Designing a nanobody against a Bifidobacterium DUF3168 protein

The surface this nanobody covers is a stretch of β-strand and the helical face beside it, on a DUF3168 domain-containing protein from Bifidobacterium. All structures and outcomes here are computed, and no experiment supports any statement about binding.

Target sequence: MPSTIDPVSLIVSWLTEHPVDRMSVSTTVPADRDPPFTTVRRTGGQLGLLHDTPLLTVRVWHVSEAEAMEAGRRTLDVLRRMSVEHPAVHSLDVLSLYTDRDPDTGRWYAELNLQVGLAPTLPELY

Starting nanobody: QVQLQESGGGLVQPGGSLRLSCSASGSISNLFLMGWYRQALGKQRELVANINRSGATFYIDSVKGRFTISRDNAKNMVYLQMNSLKPEDTAVYFCNAMRRPRGGSDGIDEYWGQGTQVTVSS

Computed backbone of the complex, before any changes:
């Protein structure tokens, strides 16, 4: 893989350093925390070899549909700054942003689906 | 099992308007999101707008305030009203729909129309 940085960890770190509404950011839904919070995962549309354009899903969990959408939009704004400010990220494209409700918990979230173009990092090996 | 048909594209002068329509047929009861994407020559397809079942909308910044997505659930139609058109809006516009597969909350079935050309020439 040209990049040694895990794209999920990259996004989690960026959102943690540039928080939206003081939300915690994780890769799984916190067991003991009520919304708002944000989760990040790699989407299953990426097969076999990792490319420098991974697909990522960011879910911004909140107390209502309207608040989830608003926080989702703010989160997108923060993420777009990566393509300008972060040396590892050369592009970030929004594929969709929509709200939905988790049927198991009744919690609202905004789901942001992204294609992220990664620049190669200096390898730790070679 | 979902078929999407776009119509309403064409040639228009800058500042003009067009209304795109997309009809959905087939197994459409589980569609939770519909939207419009566009692809300009030599560029990747990009989101323009999407609308969920409750009517909540999202627009990319370059079209916000000029484009309006709407949905007629009784007719299974999605519309994109495009006002104040600019040459940079020139692209093939694709209708998109998403359905959740039966038996789970993960995974999404995605469907695309064939596209309709919008050309804004000065």
């Amino acid at each position: 893989m040209p990049s040694t940085i895990d794209p999920v960890s990259l996004i989690v770190s960026w959102l943690t350093e540039h928080p939206v509404d003081r939300m915690s950011v994780s890769t799984t839904v916190p067991a003991d925390r009520d919304p708002p919070f944000t989760t990040v995962r790699r989407t299953g549309g990426q097969l076999g070899l990792l490319h420098d354009t991974p697909l990522l899903t960011v879910r911004v969990w909140h107390v209502s549909e309207a608040e989830a959408m608003e926080a989702g939009r703010r989160t997108l704004d923060v993420l777009r700054r990566m393509s300008v400010e972060h040396p590892a990220v050369h592009s970030l494209d929004v594929l969709s942003l929509y709200t939905d409700r988790d049927p198991d918990t009744g919690r609202w979230y905004a789901e942001l689906n992204l294609q992220v173009g990664l620049a190669p990092t200096l390898p730790e090996l070679y | 099992q979902v078929q999407l048909q776009e119509s309403g594209g064409g040639l228009v002068q800058p500042g003009g308007s067009l209304r795109l329509s997309c009809s959905a047929s087939g197994s459409i009861s589980n569609l939770f999101l519909m939207g419009w994407y566009r692809q300009a020559l030599g560029k990747q397809r990009e989101l323009v707008a999407n609308i969920n079942r409750s009517g909540a909308t999202f627009y990319i910044d370059s079209v916000k305030g000029r484009f309006t997505i709407s949905r007629d659930n009784a007719k299974n139609m999605v519309y994109l009203q495009m006002n104040s058109l600019k040459p940079e809006d020139t692209a093939v516009y694709f209708c998109n729909a998403m359905r959740r597969p039966r038996g789970g909350s993960d995974g999404i079935d995605e469907y695309w129309g064939q596209g309709t050309q919008v050309t804004v020439s000065s």

Residues are numbered sequentially along each chain, not by an antibody scheme, and CDR1, CDR2 and CDR3 are the binder's variable loops. Each step mutates the incumbent, the best design so far, and is judged against it.

Step 1. Problem: What does L33M do in the binder's CDR1? Solution: It is predicted to weaken binding greatly. Binder L33 rests against the ring of target Y98, whereas the methionine variant has no reliable docked pose. Methionine is also hydrophobic, but its longer, more flexible chain may fit the ring less well. The starting design remains the incumbent.

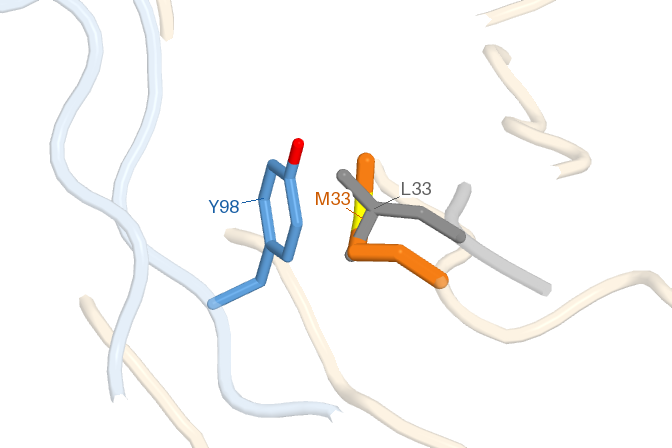
L33M beside target Y98, with the old side chain in gray, the new one in orange and target residues in blue. These views use one predicted model apiece and draw its polar contacts as dashes; some don't hold up in repeat predictions, and the text doesn't count them.

Step 2. Problem: How does the neighboring CDR1 mutation F32P fare? Solution: Predicted affinity falls sharply. Binder F32 also leans on target Y98, and with proline the complex cannot be modelled with confidence. Proline removes the aromatic ring and restricts the backbone, either of which could unsettle the loop.

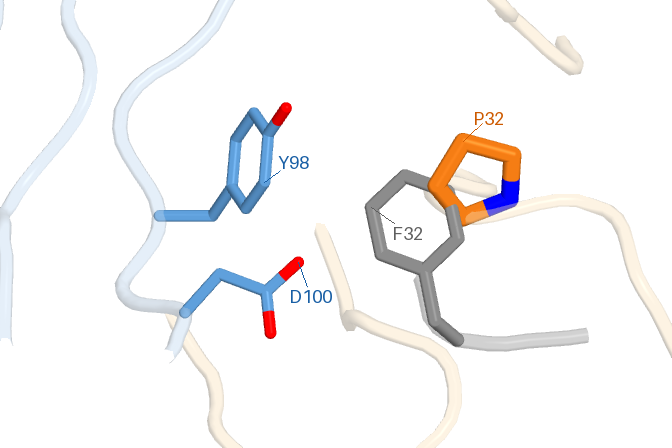
F32P with target Y98 and D100.

Step 3. Problem: What follows from L33W in CDR1? Solution: The mutation is predicted to impair binding severely. No dependable pose emerges to replace leucine's contact with target Y98. Tryptophan offers more nonpolar surface, but its rigid double ring is probably too bulky here.

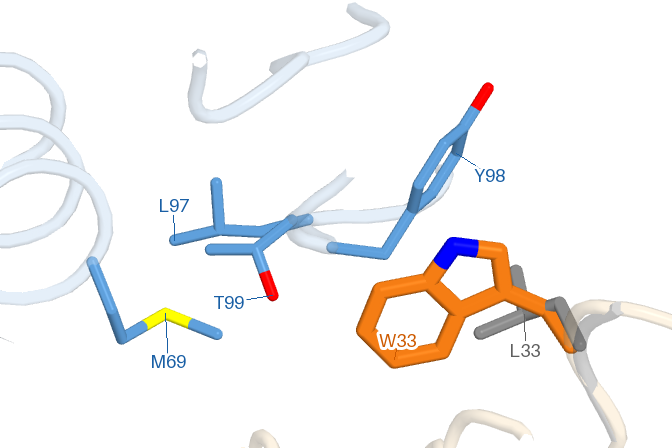
L33W overlaid on the earlier pose, with target M69, L97, Y98 and T99.

Step 4. Problem: What is the effect of S54L in CDR2? Solution: It is predicted to diminish binding greatly. The hydroxyl of binder S54 hydrogen-bonds to target E65. Leucine cannot make that bond and would put a greasy group beside a charge, which may explain why its docking is uncertain.

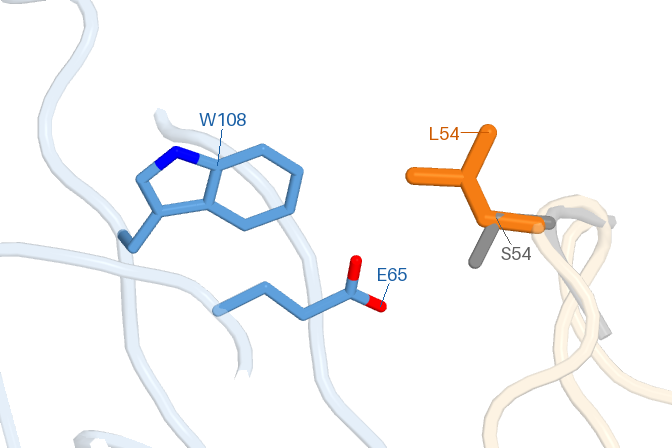
S54L with target E65 and W108.

Step 5. Problem: How does A56T, also in CDR2, compare? Solution: Predicted affinity rises. Binder A56 only grazes target E65 and T99, while T56 hydrogen-bonds to E65 and packs against target M69. Threonine carries both a hydroxyl and a methyl group, which seems to suit a spot where an acid lies beside a hydrophobic side chain. This design becomes the incumbent.

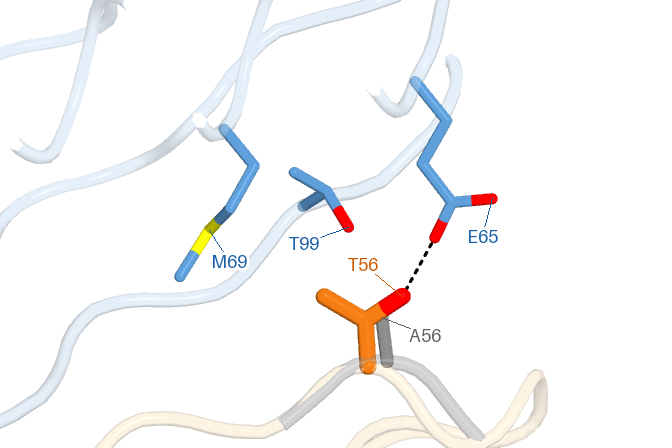
A56T with target E65, M69 and T99.

Step 6. Problem: What happens with R100Y in CDR3? Solution: A large fall in affinity is predicted. In the incumbent, binder R100 forms a salt bridge with target D100 and a hydrogen bond with target Y109. Tyrosine can hydrogen-bond but has no positive charge, and the variant finds no convincing pose.

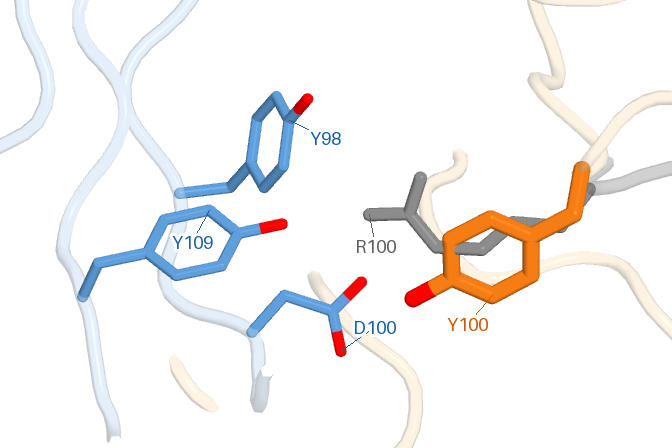
R100Y overlaid on the earlier pose, with target Y98, D100 and Y109.

Step 7. Problem: And R100V at the same position? Solution: This too is predicted to weaken binding greatly. Valine can reproduce neither of arginine's bonds to target D100 and Y109, and its placement is again unreliable. Together, these steps suggest that the position needs arginine's charge and reach.

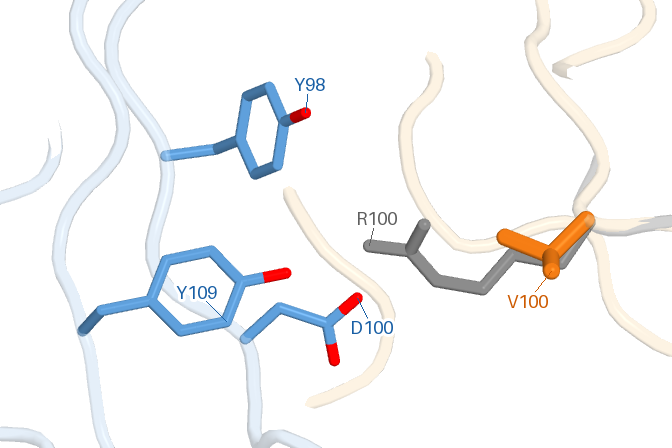
R100V overlaid on the earlier pose, with target Y98, D100 and Y109.

Step 8. Problem: Back in CDR1, what does L33E bring? Solution: Predicted affinity drops steeply. Glutamate puts a charge where leucine covers target Y98, and no trustworthy complex results. Shielding a carboxylate from water without a positive partner is likely to be costly.

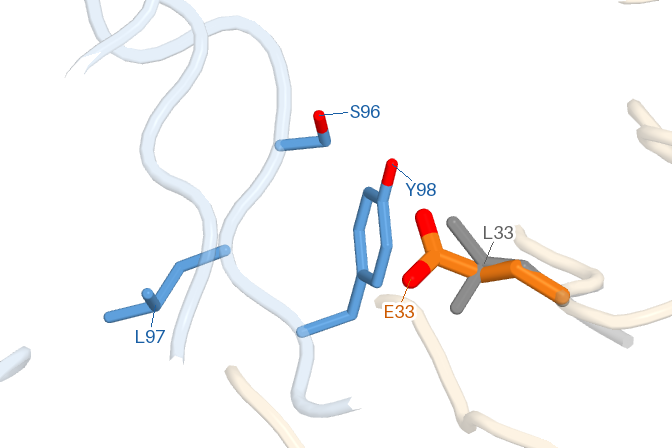
L33E overlaid on the earlier pose, with target S96, L97 and Y98.

Step 9. Problem: How does leucine's isomer do, in L33I? Solution: It is predicted to impair binding markedly. Binder I33 still touches target Y98. Elsewhere, binder F32 gains contact with target D100 and binder L47 with target S96, while binder F58 loses target V94. Branching nearer the backbone may shift how the binder sits, though these small changes hardly explain so large a loss.

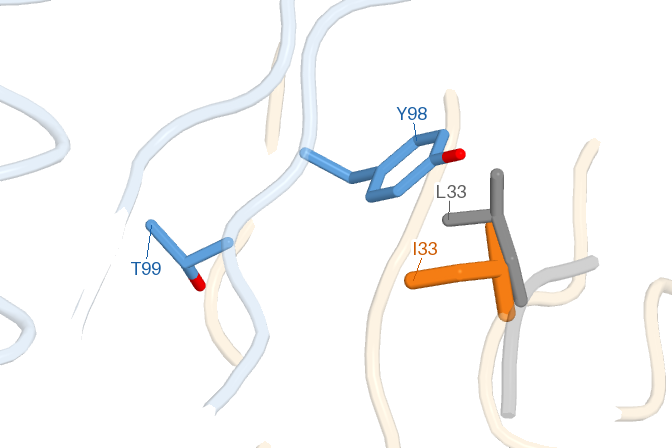
L33I with target Y98 and T99.

Step 10. Problem: What comes of S54P in CDR2? Solution: Predicted affinity falls, though less than with leucine. Binder P54 merely brushes target E65, to which serine donates a hydrogen bond. Neither replacement has a donor, so the hydroxyl appears to matter.

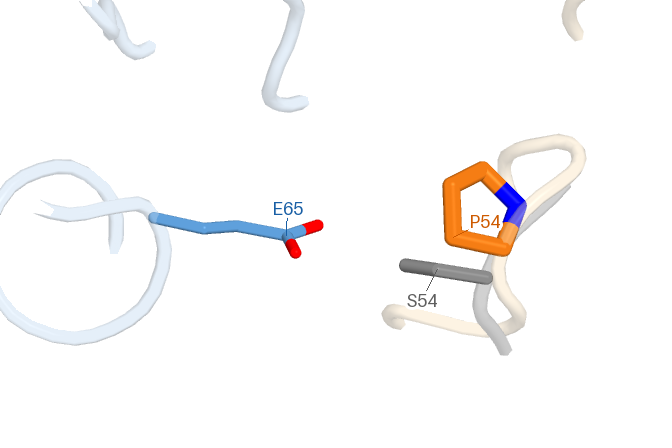
S54P with target E65.

Step 11. Problem: What does adding a hydroxyl through F32Y do in CDR1? Solution: It is predicted to diminish binding substantially. Binder Y32 lies against target Y98 just as phenylalanine does, so the contacts leave the result unexplained. The extra polar group may be poorly accommodated.

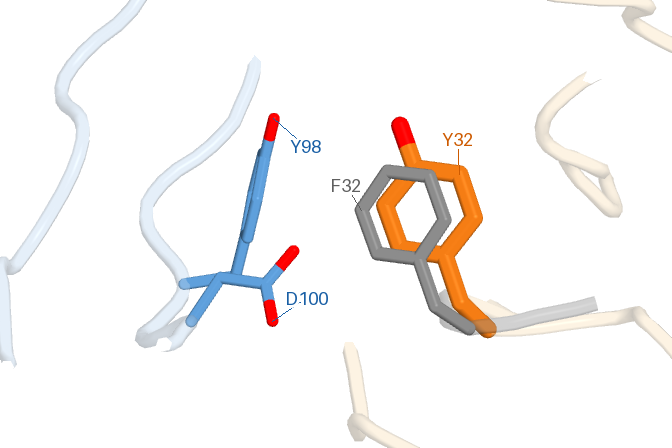
F32Y with target Y98 and D100.

Step 12. Problem: How does the CDR2 mutation F58N turn out? Solution: Predicted affinity falls a long way. In the incumbent, binder F58 nestles among target M69, L76, V94 and L97, a hydrophobic patch between helix and strand. Small, polar asparagine is a poor chemical match, and the variant has no credible pose.

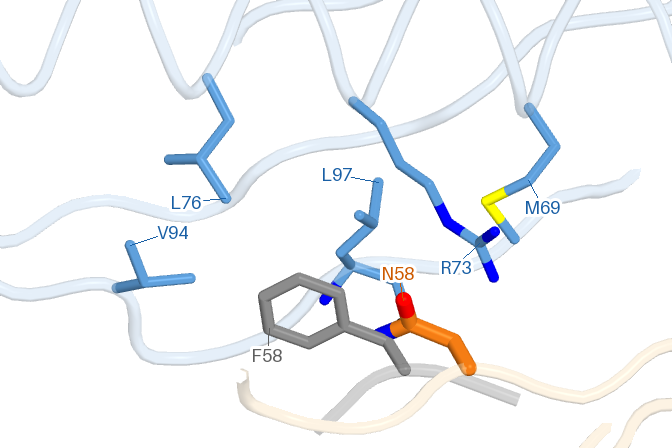
F58N with target M69, R73, L76, V94 and L97.

Step 13. Problem: What about F58L at that position? Solution: The mutation is predicted to weaken binding severely. Leucine keeps the nonpolar character, yet the binder again cannot be placed reliably. Spanning target M69, L76, V94 and L97 seems to require the size or flat shape of the ring.

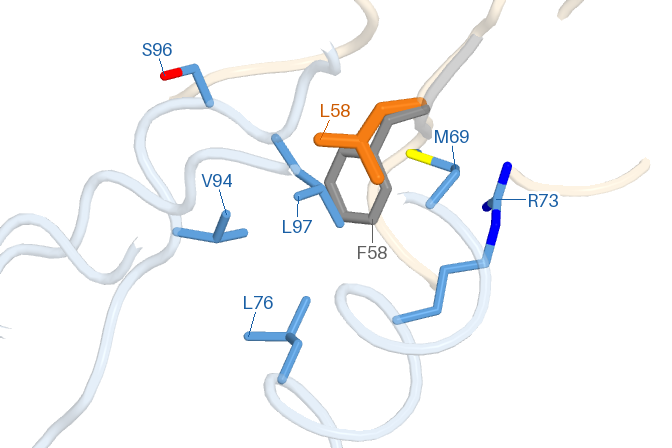
F58L overlaid on the earlier pose, with target M69, L76, V94 and L97.

Step 14. Problem: What does N50H change in CDR2? Solution: It is predicted to impair binding greatly. Binder N50 hydrogen-bonds to the backbone of target L97, whereas H50 only skims target S96, L97 and Y98. Binder F58 also loses its contact with target V94. Histidine's ring probably cannot meet the strand at the distance and angle that the amide does.

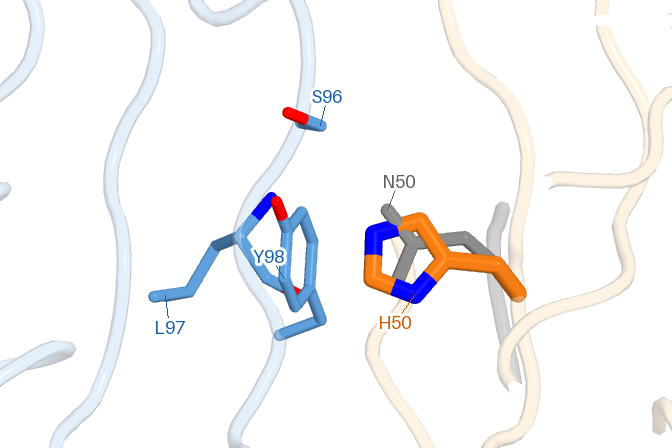
N50H with target S96, L97 and Y98.

Step 15. Problem: What is the result of G104N in CDR3? Solution: It is predicted to strengthen binding. Neither glycine nor asparagine holds a lasting contact with the target, but binder S105 now packs against target P103, and binder D106 forms a salt bridge with target R59. Replacing flexible glycine may favor a loop shape that brings these neighbors into reach. The new incumbent carries A56T and G104N.

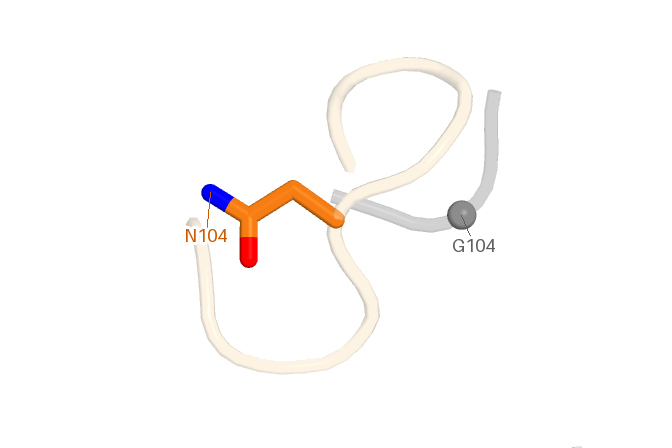
G104N with the old binder overlaid on the new pose and no target residue close enough to draw.

Step 16. Problem: How do F58L in CDR2 and D106S in CDR3 fare together? Solution: Predicted affinity falls heavily. The pair removes both the ring on the target's hydrophobic patch and the charge that meets target R59, leaving the pose in doubt. F58L alone is already very damaging in step 13, so the effect of D106S cannot be judged.

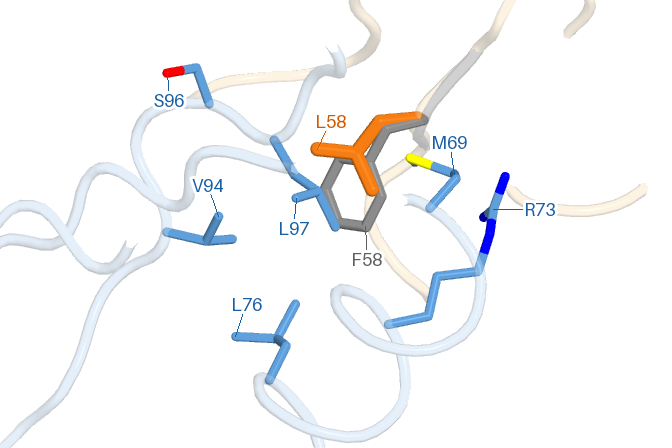
F58L overlaid on the earlier pose, with target M69, L76, V94 and L97.

Step 17. Problem: What do F32I in CDR1 and D106Y in CDR3 do together? Solution: The pair is predicted to boost binding. Binder I32 keeps phenylalanine's contact with target Y98. Binder Y106 gives up the salt bridge and instead lies across target R41, T43, T57 and R59, whose long arginine chains and threonine methyls can support a ring. Binder R100 trades target D100 for a salt bridge with target E111 and gains a hydrogen bond to target Y98. Binder S105 leaves target P103 and hydrogen-bonds through its backbone to target R59. Neither mutation is tested alone, so the credit cannot be divided, and both are kept.

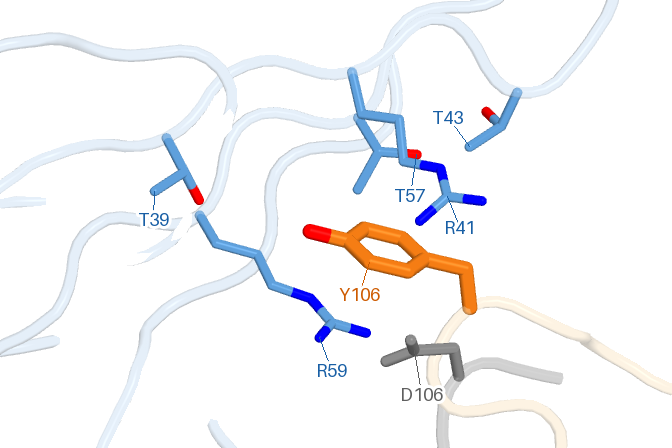
D106Y with target T39, R41, T43, T57 and R59.

The best design overall carries F32I, A56T, G104N and D106Y. Its interface is modelled with confidence, and it is predicted to bind far more strongly than the starting nanobody.

Final nanobody: QVQLQESGGGLVQPGGSLRLSCSASGSISNLILMGWYRQALGKQRELVANINRSGTTFYIDSVKGRFTISRDNAKNMVYLQMNSLKPEDTAVYFCNAMRRPRGNSYGIDEYWGQGTQVTVSS

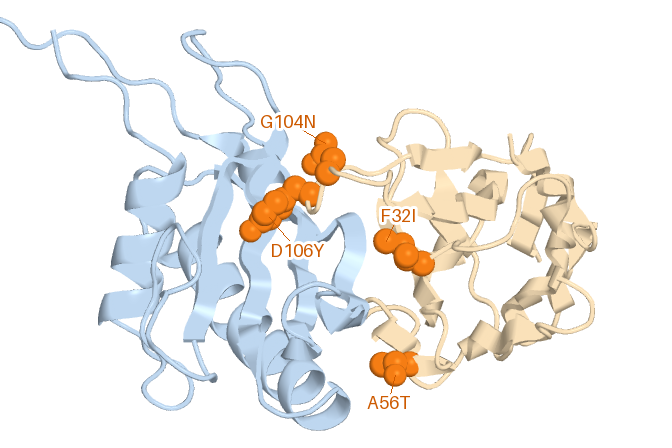
The whole final complex, with the target in pale blue, the binder in pale orange and the side chains that differ from the start as orange spheres.

For this target, the predictions favor a closely fitted hydrophobic core. Binder F58 supplies an aromatic ring for target M69, L76, V94 and L97. Target Y98 is best met by leucine at binder position 33 and a nonpolar neighbor at 32, either phenylalanine or, alongside Y106, isoleucine.

Around that core, the models favor precise polar contacts. Binder Y37 and N50 bond to the backbone of target L95 and L97, while binder N52, S54 and T56 gather around target E65. Binder D61 pairs with target R80, although D61, Y37 and N52 are never varied. In CDR3, the favored combination is arginine at 100 to reach a target acid, asparagine at 104, and tyrosine at 106 over the target's arginine and threonine surface. Like charges remain close, with binder K64 near target R73 and binder R100 near target R59, at an untested cost.

The predictions argue against shrinking binder F58, replacing L33 or N50, removing the hydroxyl at 54 or the charge at 100, and placing proline or tyrosine at 32. Even conservative swaps can carry large predicted losses, so shape seems to matter here as much as chemical class.